Side-chain recognition between a minibinder and a Devosia DarT protein

The target is a DarT ssDNA thymidine ADP-ribosyltransferase family protein from an unclassified Devosia, or possibly one domain of it. Nothing here has been assayed: every structure and every effect on binding is a model's prediction.

Target sequence: MTLEEIIKYMEVNSVHFRHFTDGKNISSIVQHGLLSMSELRRRGLVTVPGGNDHSLEADAMFGMDQYVHLCFRNSHPMAYKAEIIDKRIQNVRWLKVSATVLAEPGVLICDGVSNKSGAQPLPPAEIINKLDWEILYGGRLKWKEPQNYERLKIAEKYEVLVPVQVAHKFIKNLNG

Starting binder, 64 residues: MKEEVKELILKLKATKDDEEIYRLLDEFIEKYSGEAKEDALKMKRHYKNGSMRPEDVKEEDLNQ

The binder lays its third helix against the target helix bearing Tyr80, Glu83 and Ile84. Binder Met43 and His46 supply close packing, while its Glu35 and Asp39 pair with target Lys87 and its Arg45 with target Glu83. The following binder loop reaches target Ser75, Tyr149 and Glu156, and the fourth helix meets target Lys81 and Ile85. Each mutant is made from, and compared with, the best design so far, called the template. All swaps are in the binder.

1. The binder is changed by lysine 16 to tyrosine and lysine 48 to tyrosine. What follows for predicted binding is severe impairment. In the template, loop residue Lys16 grazes target Lys144, and Lys48, in the third helix, hydrogen-bonds through its backbone to target Arg140. The mutant cannot be placed reliably, so the cost of either ring is unknown.

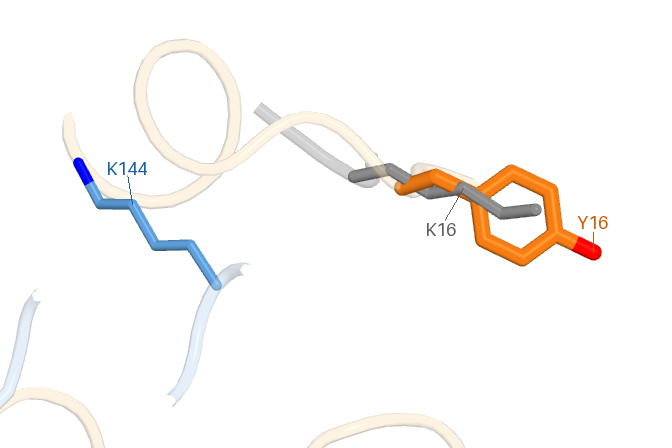
Lysine 16 to tyrosine beside target Lys144, with the old side chain gray, the new one orange and the target blue. In every panel, a dashed line is a polar contact in that particular model; only those that persist from model to model count as bonds in the text.

2. The expected effect on affinity of histidine 46 to tyrosine with serine 51 to leucine is essentially none. Tyr46 keeps the hydrogen bond to target Glu83, adds one to the Ala79 backbone and lies against Tyr80 and Ile84. Leu51 touches target Asn74 and Ser75 but cannot make serine's bond to the His76 backbone, and binder Asn49 loses its bonds too. Gains and losses may cancel, and the template stays.

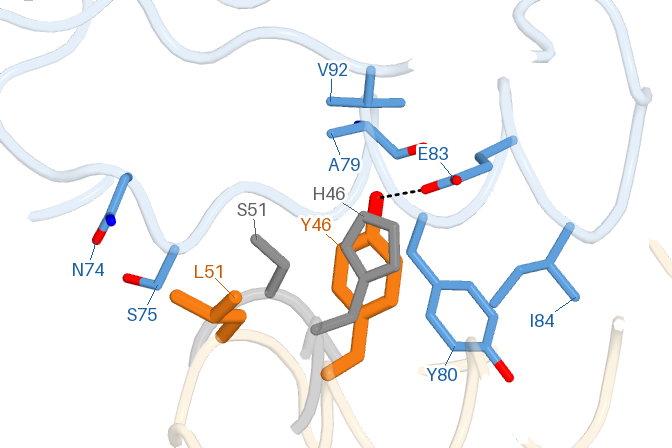
Histidine 46 to tyrosine and serine 51 to leucine, with target Asn74, Ser75, Ala79, Tyr80 and Glu83.

3. The mutant with lysine 16 to aspartate and methionine 52 to glycine looks, in the model, like a long step backward. No trustworthy pose emerges. Glycine removes the side chain resting on target Tyr80 and probably loosens the loop, though the charge reversal at 16 could also be responsible.

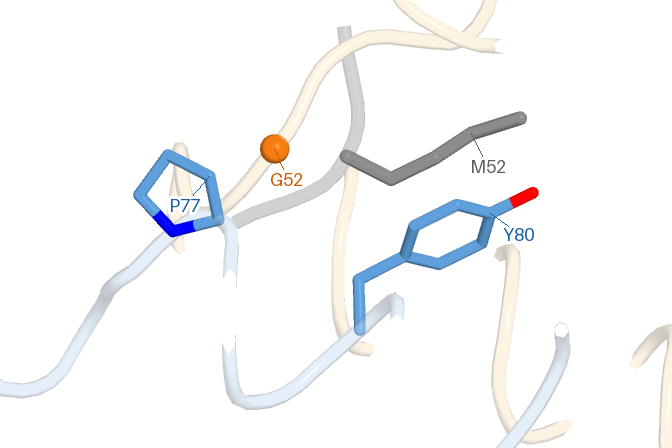
Methionine 52 to glycine, overlaid on the template's pose, with target Pro77 and Tyr80.

4. With serine 51 to glutamate and glutamine 64 to serine, predicted binding weakens sharply. Terminal Gln64 only brushes target Ile85 and Asp86, whereas Ser51 fits against target Ser75 and bonds to the His76 backbone. A longer, charged side chain may suit that spot poorly, but the mutant's placement is too uncertain to tell.

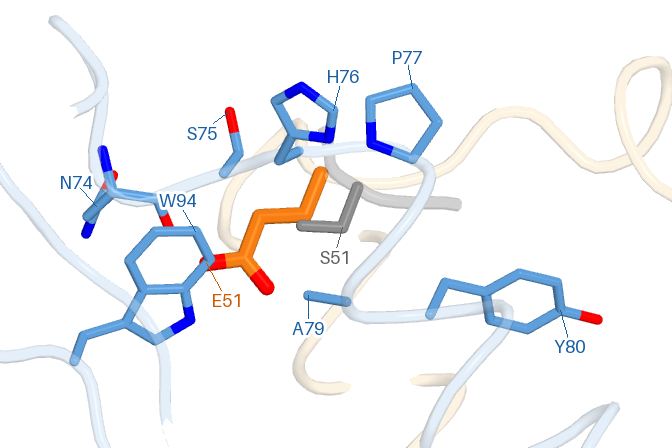
Serine 51 to glutamate, overlaid on the template's pose, near target Ser75, His76 and Pro77.

5. For aspartate 39 to leucine with serine 51 to threonine, the consequence is that modelled binding worsens greatly. Leucine cannot reproduce the salt bridge from the third helix to target Lys87, and threonine keeps a hydroxyl but adds a branch near the target backbone. Either could matter, and the model settles on no dependable pose.

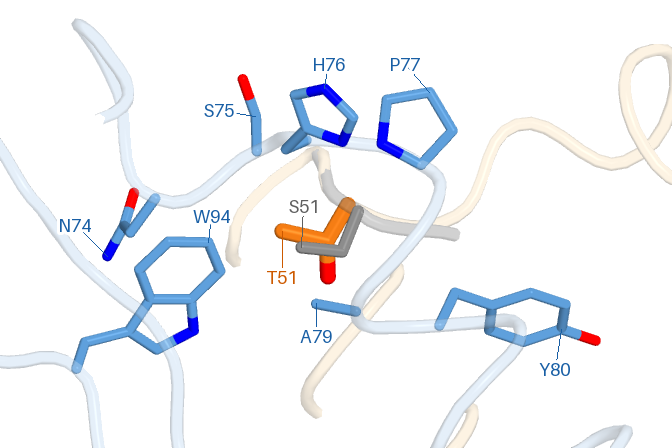
Serine 51 to threonine near target Asn74, Ser75 and His76.

6. Leucine 41 to isoleucine with glutamate 55 to isoleucine counts as a predicted winner for binding the target. Position 41, in the third helix, makes no lasting target contact with either residue. In the loop, Glu55 hardly reaches target Tyr149, but Ile55 rests against it, joined by binder Asp56. A hydrocarbon side chain plausibly suits the aromatic ring better, although an indirect contribution from Ile41 is possible. Both swaps enter the template.

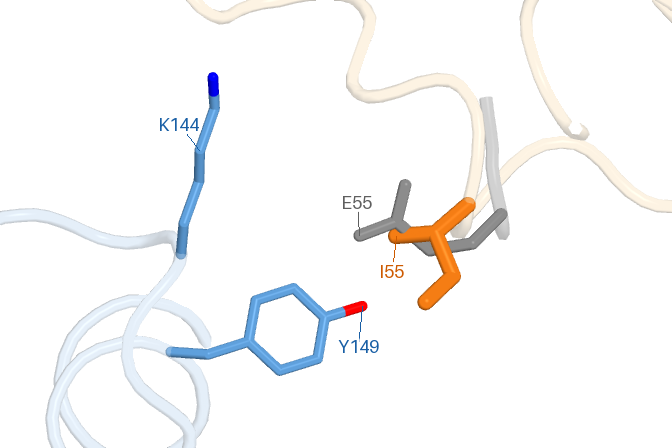
Glutamate 55 to isoleucine, with target Lys144 and Tyr149.

7. The binder is changed by threonine 15 to valine and alanine 36 to leucine. What follows for computed binding is impairment. Neither the loop position nor the third-helix position engages the target steadily, before or after. Binder Ser51 loses its bond to the target His76 backbone, but the contacts do not explain why.

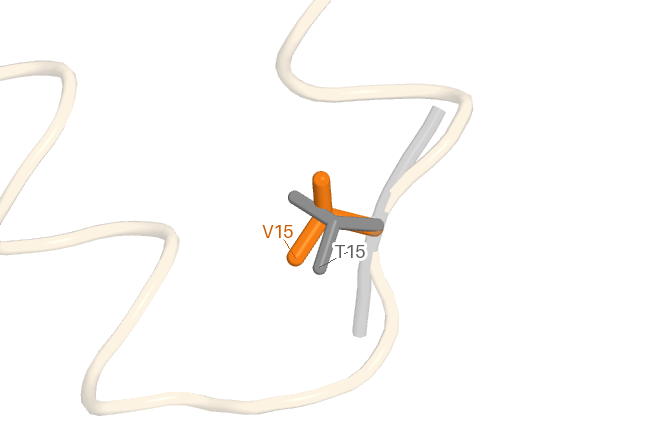
Threonine 15 to valine, with no target residue near enough to draw.

8. The predicted effect on affinity of glycine 50 to aspartate with methionine 52 to tryptophan is detrimental. Gly50, ending the third helix, skims target Ser75; Asp50 gains a salt bridge and a backbone hydrogen bond to target Arg73. Trp52 meets target Tyr80 as methionine does. However, binder Lys42 loses target Ile84, and binder His46 loses its packing against Ala79 and Tyr80. The new ion pair apparently cannot pay for a less snug helix.

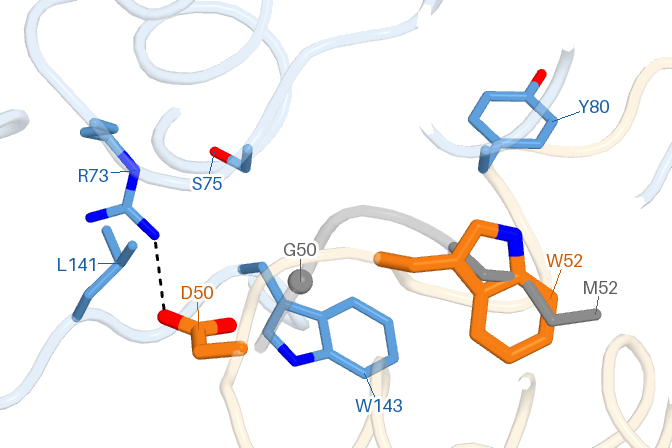
Glycine 50 to aspartate and methionine 52 to tryptophan, with target Arg73, Ser75 and Tyr80.

9. The mutant with histidine 46 to tryptophan and serine 51 to alanine looks like a major step backward in the prediction. Trp46 keeps histidine's contacts and extends to target Val92 and Trp94. Ala51 stays against target Ser75, bonding through its backbone, but gives up the His76 bond. That loss is a doubtful explanation alone, since the Leu51 mutant tolerates it, and the contacts leave the decline unexplained.

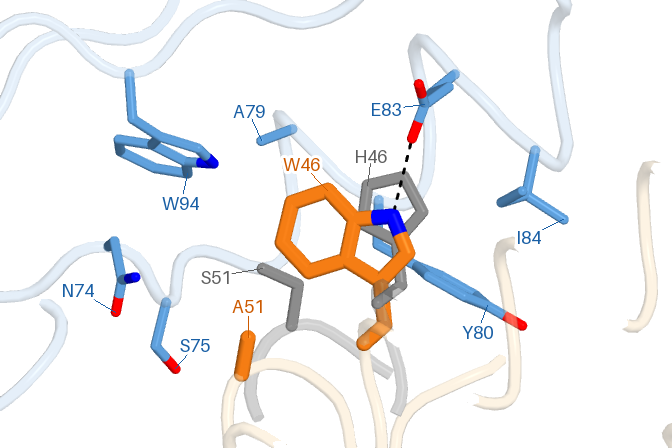
Histidine 46 to tryptophan and serine 51 to alanine, with target Ser75, Tyr80, Glu83 and Trp94.

10. With arginine 53 to glutamate and valine 57 to leucine, modelled binding weakens greatly. In the template's loop, Arg53 lies against target Trp143 and pairs with Glu156. Glu53 loses both and moves to target Pro77 and Tyr80, while position 57 leaves Tyr80 for Ile85. Binder Met52 and Ile55 also lose their aromatic partners, suggesting a broadly unseated loop.

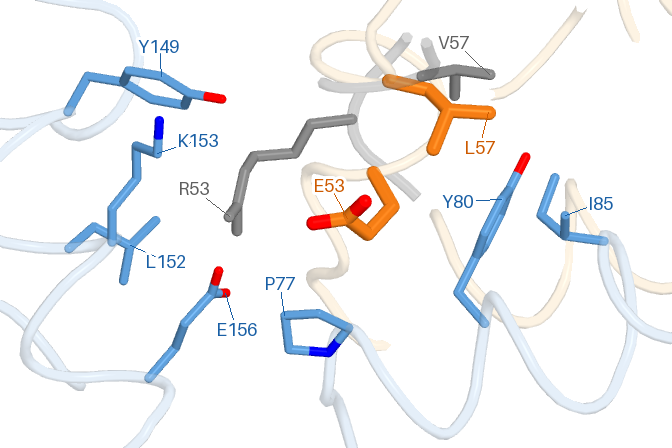
Arginine 53 to glutamate and valine 57 to leucine, with target Pro77, Tyr80, Ile85 and Glu156.

11. For methionine 52 to isoleucine with arginine 53 to glutamate, the computed consequence is that binding worsens. Ile52 leaves target Tyr80 for Tyr149, Leu152, Lys153 and Glu156. Glu53 again turns to target Pro77 and Tyr80, and its charge lies near that of Glu156. Repulsion in place of a salt bridge may outweigh the new packing.

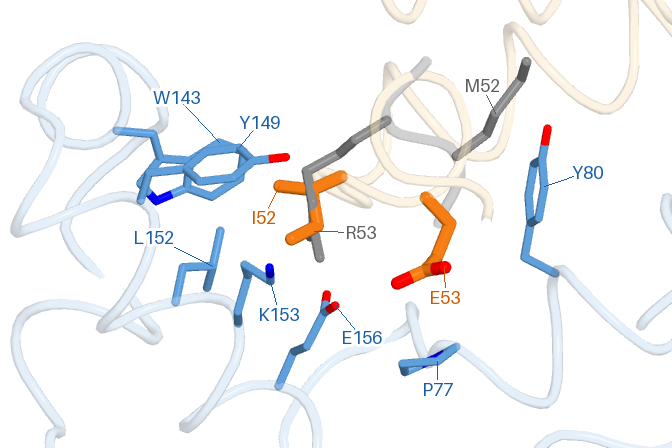
Methionine 52 to isoleucine and arginine 53 to glutamate, with target Pro77, Tyr80, Tyr149 and Glu156.

12. Lysine 16 to arginine with arginine 53 to glutamine counts as a predicted winner by a wide margin. The pose shifts. Lys16 bonds to target Lys144 through its own backbone; Arg16 bonds to that residue's backbone and lies along Lys144 and Tyr149. Gln53 trades the salt bridge for hydrogen bonds to both target Arg73 and Glu156, nestling among Ser75, Trp143 and Leu152. A neutral amide, both donor and acceptor, seems well matched to these opposite charges. Binder Pro54 gains target Trp143, Ile55 moves from Tyr149 to Tyr80, and Met52 and Ser51 release Tyr80 and His76 respectively. The swaps share the credit, and both join the template.

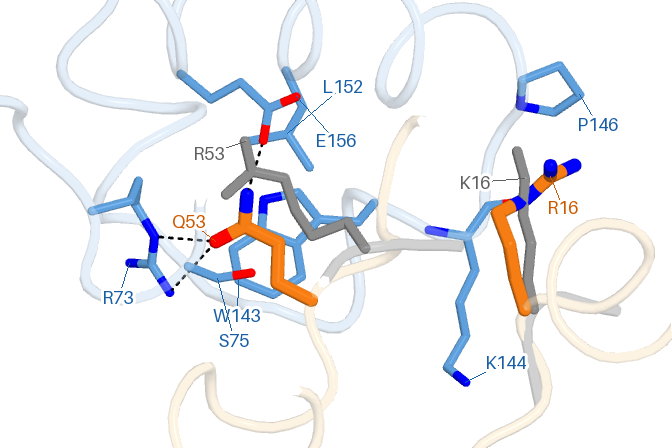
Lysine 16 to arginine and arginine 53 to glutamine, the old binder overlaid on the new pose, with target Arg73, Trp143, Lys144 and Glu156.

13. The binder is changed by serine 51 to alanine and glutamine 53 to glutamate. What follows for expected binding is heavy impairment. Ser51 now only skirts target Arg140 and Trp143, while Ala51 makes backbone bonds to Ser75 and Arg140. Glu53 abandons glutamine's site for target Pro77 and Tyr80, with its charge near Glu156. Although almost identical in shape, a carboxylate cannot donate hydrogen bonds, which may explain the move.

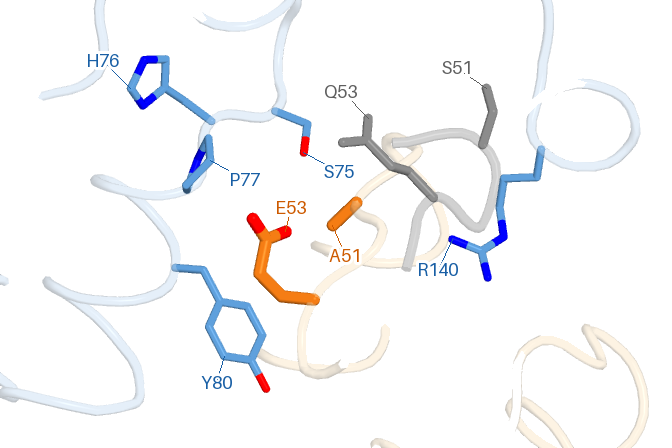
Serine 51 to alanine and glutamine 53 to glutamate, the old binder overlaid on the new pose, with target Ser75, Pro77, Tyr80 and Arg140.

14. The modelled effect on affinity of arginine 16 to tryptophan with glutamine 64 to histidine is strongly detrimental. Trp16 stays against target Lys144 but loses Tyr149 and arginine's bond to the Lys144 backbone. His64 drops a marginal contact with target Ile85 and Asp86. Binder Gln53 also loses its bond to target Arg73, so the disturbance seems to spread.

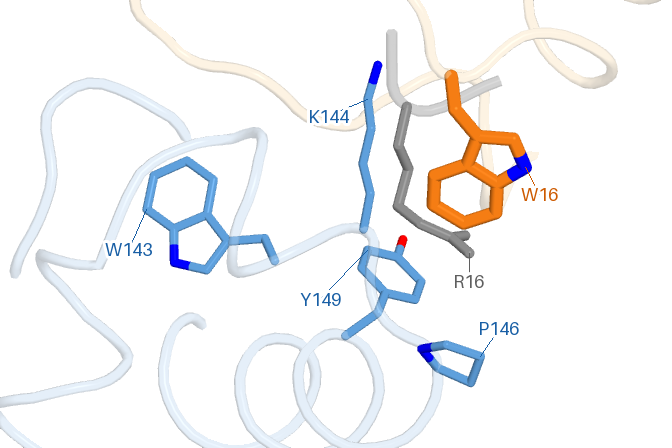
Arginine 16 to tryptophan, with target Trp143, Lys144 and Tyr149.

15. The mutant with arginine 16 to tryptophan and methionine 43 to tryptophan looks like a large predicted step backward. Its pose is unresolved. Flexible Met43 fits against target Tyr80 and Ile84, where a rigid indole may be too bulky, but Trp16 could equally account for the result.

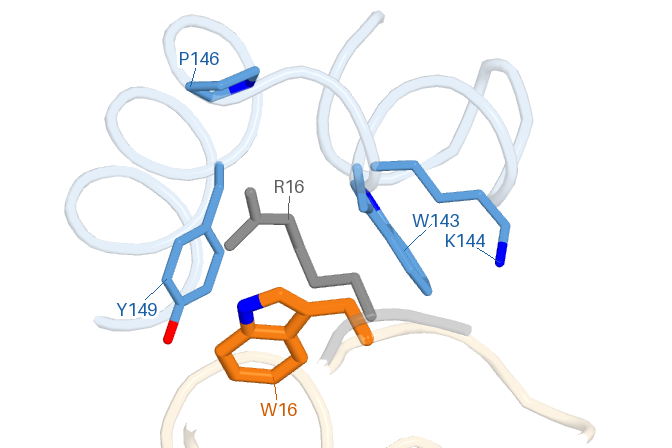
Arginine 16 to tryptophan, overlaid on the template's pose, near target Lys144 and Tyr149.

16. With isoleucine 55 to leucine and aspartate 56 to asparagine, computed binding weakens steeply. Ile55 rests on target Tyr80, and Asp56 touches target Pro77 and Lys153 and pairs with Lys157, despite nearby Glu156. Neither replacement holds a stable contact, and binder Gln53 loses target Arg73. Even conservative changes in branching and charge seem enough to dislodge this loop.

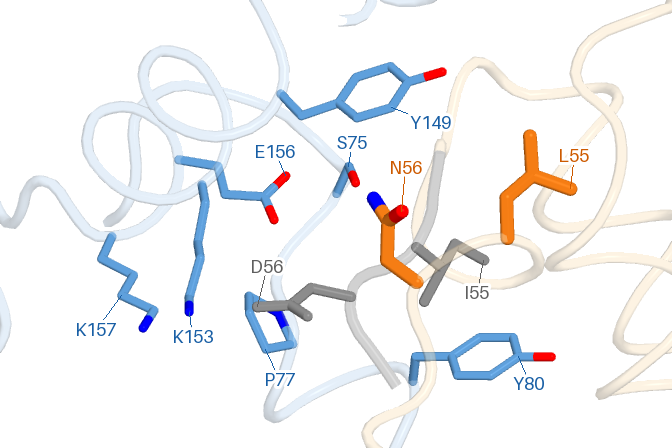
Isoleucine 55 to leucine and aspartate 56 to asparagine, with target Pro77, Tyr80, Lys153 and Lys157.

17. For aspartate 18 to asparagine with lysine 42 to glutamate, the predicted consequence is that binding worsens drastically. Asn18, in the second helix, forfeits aspartate's salt bridge to target Arg140. Glu42 loses lysine's bond to the target Gln90 backbone and sets a negative charge beside Glu83. The pose shifts, plausibly because both swaps spoil the charge match.

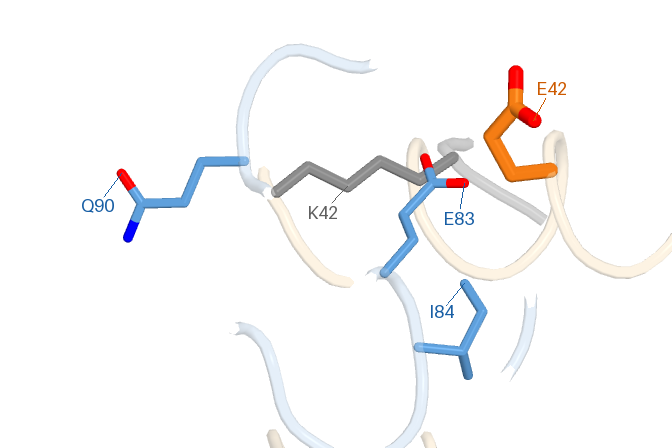
Lysine 42 to glutamate, with target Glu83, Ile84 and Gln90.

18. Serine 51 to aspartate with glutamine 53 to asparagine counts as a heavy predicted loser for binding the target. No credible pose is found. Asparagine keeps the amide but may be too short to link target Arg73 and Glu156; the new charge at lightly engaged position 51 could also contribute.

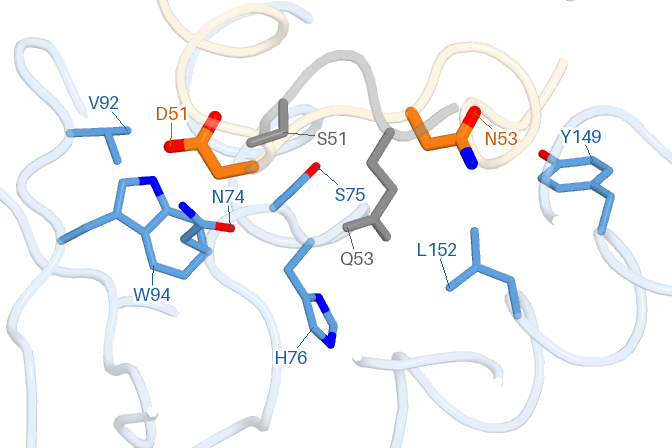
Serine 51 to aspartate and glutamine 53 to asparagine, overlaid on the template's pose, with target Asn74, Ser75, Tyr149 and Leu152.

19. The binder is changed by valine 57 to leucine and aspartate 61 to tyrosine. What follows for modelled binding is severe impairment. Val57 sits against target Tyr80, and Asp61, in the fourth helix, against target Lys81 and Ile85. Larger side chains may crowd this surface, though the mutant's uncertain placement leaves that open.

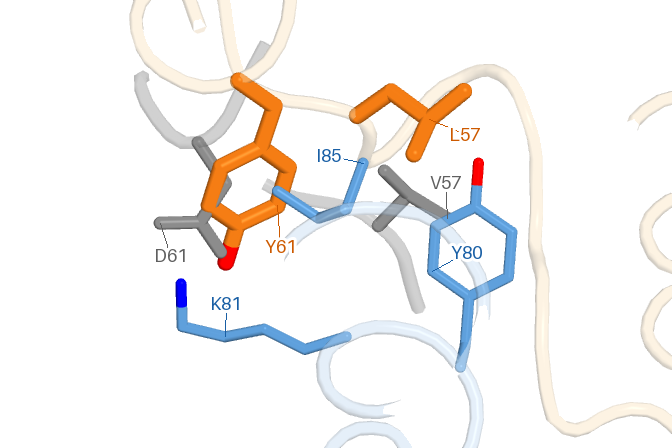
Valine 57 to leucine and aspartate 61 to tyrosine, with target Tyr80, Lys81 and Ile85.

The best design is mutant 12, which carries Arg16, Ile41, Gln53 and Ile55. Its interface is modelled with confidence, and its predicted binding is far better than that of the start.

Final sequence: MKEEVKELILKLKATRDDEEIYRLLDEFIEKYSGEAKEDAIKMKRHYKNGSMQPIDVKEEDLNQ

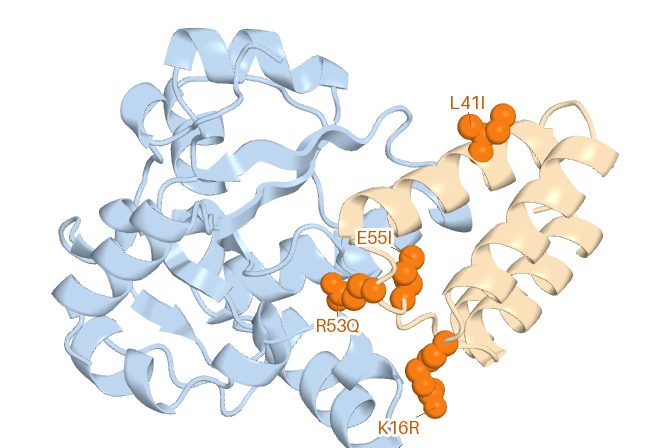
The final complex, target pale blue and binder pale orange, with side chains that differ from the start as orange spheres.

Because the swaps come in pairs, preferences at single positions remain inferences. The predictions favor a binder that covers target Tyr80 and Ile84 with moderately sized side chains: Met43, His46 (or perhaps tyrosine), and β-branched Ile55 and Val57. They favor glutamine at 53, bridging target Arg73 and Glu156, and arginine at 16, along target Lys144 and Tyr149. Around these, the favored design keeps acids at 18, 35, 39 and 56 facing target Arg140, Lys87 and Lys157, and basic residues at 42 and 45 beside target Glu83.

The predictions disfavor mutants with an acid at 42, 51 or 53, a shortened amide at 53, leucine at 57, an aromatic ring at 16, or tryptophan at 43, 46 or 52. Added contacts appear to help only when the third helix and the loop after it stay well seated.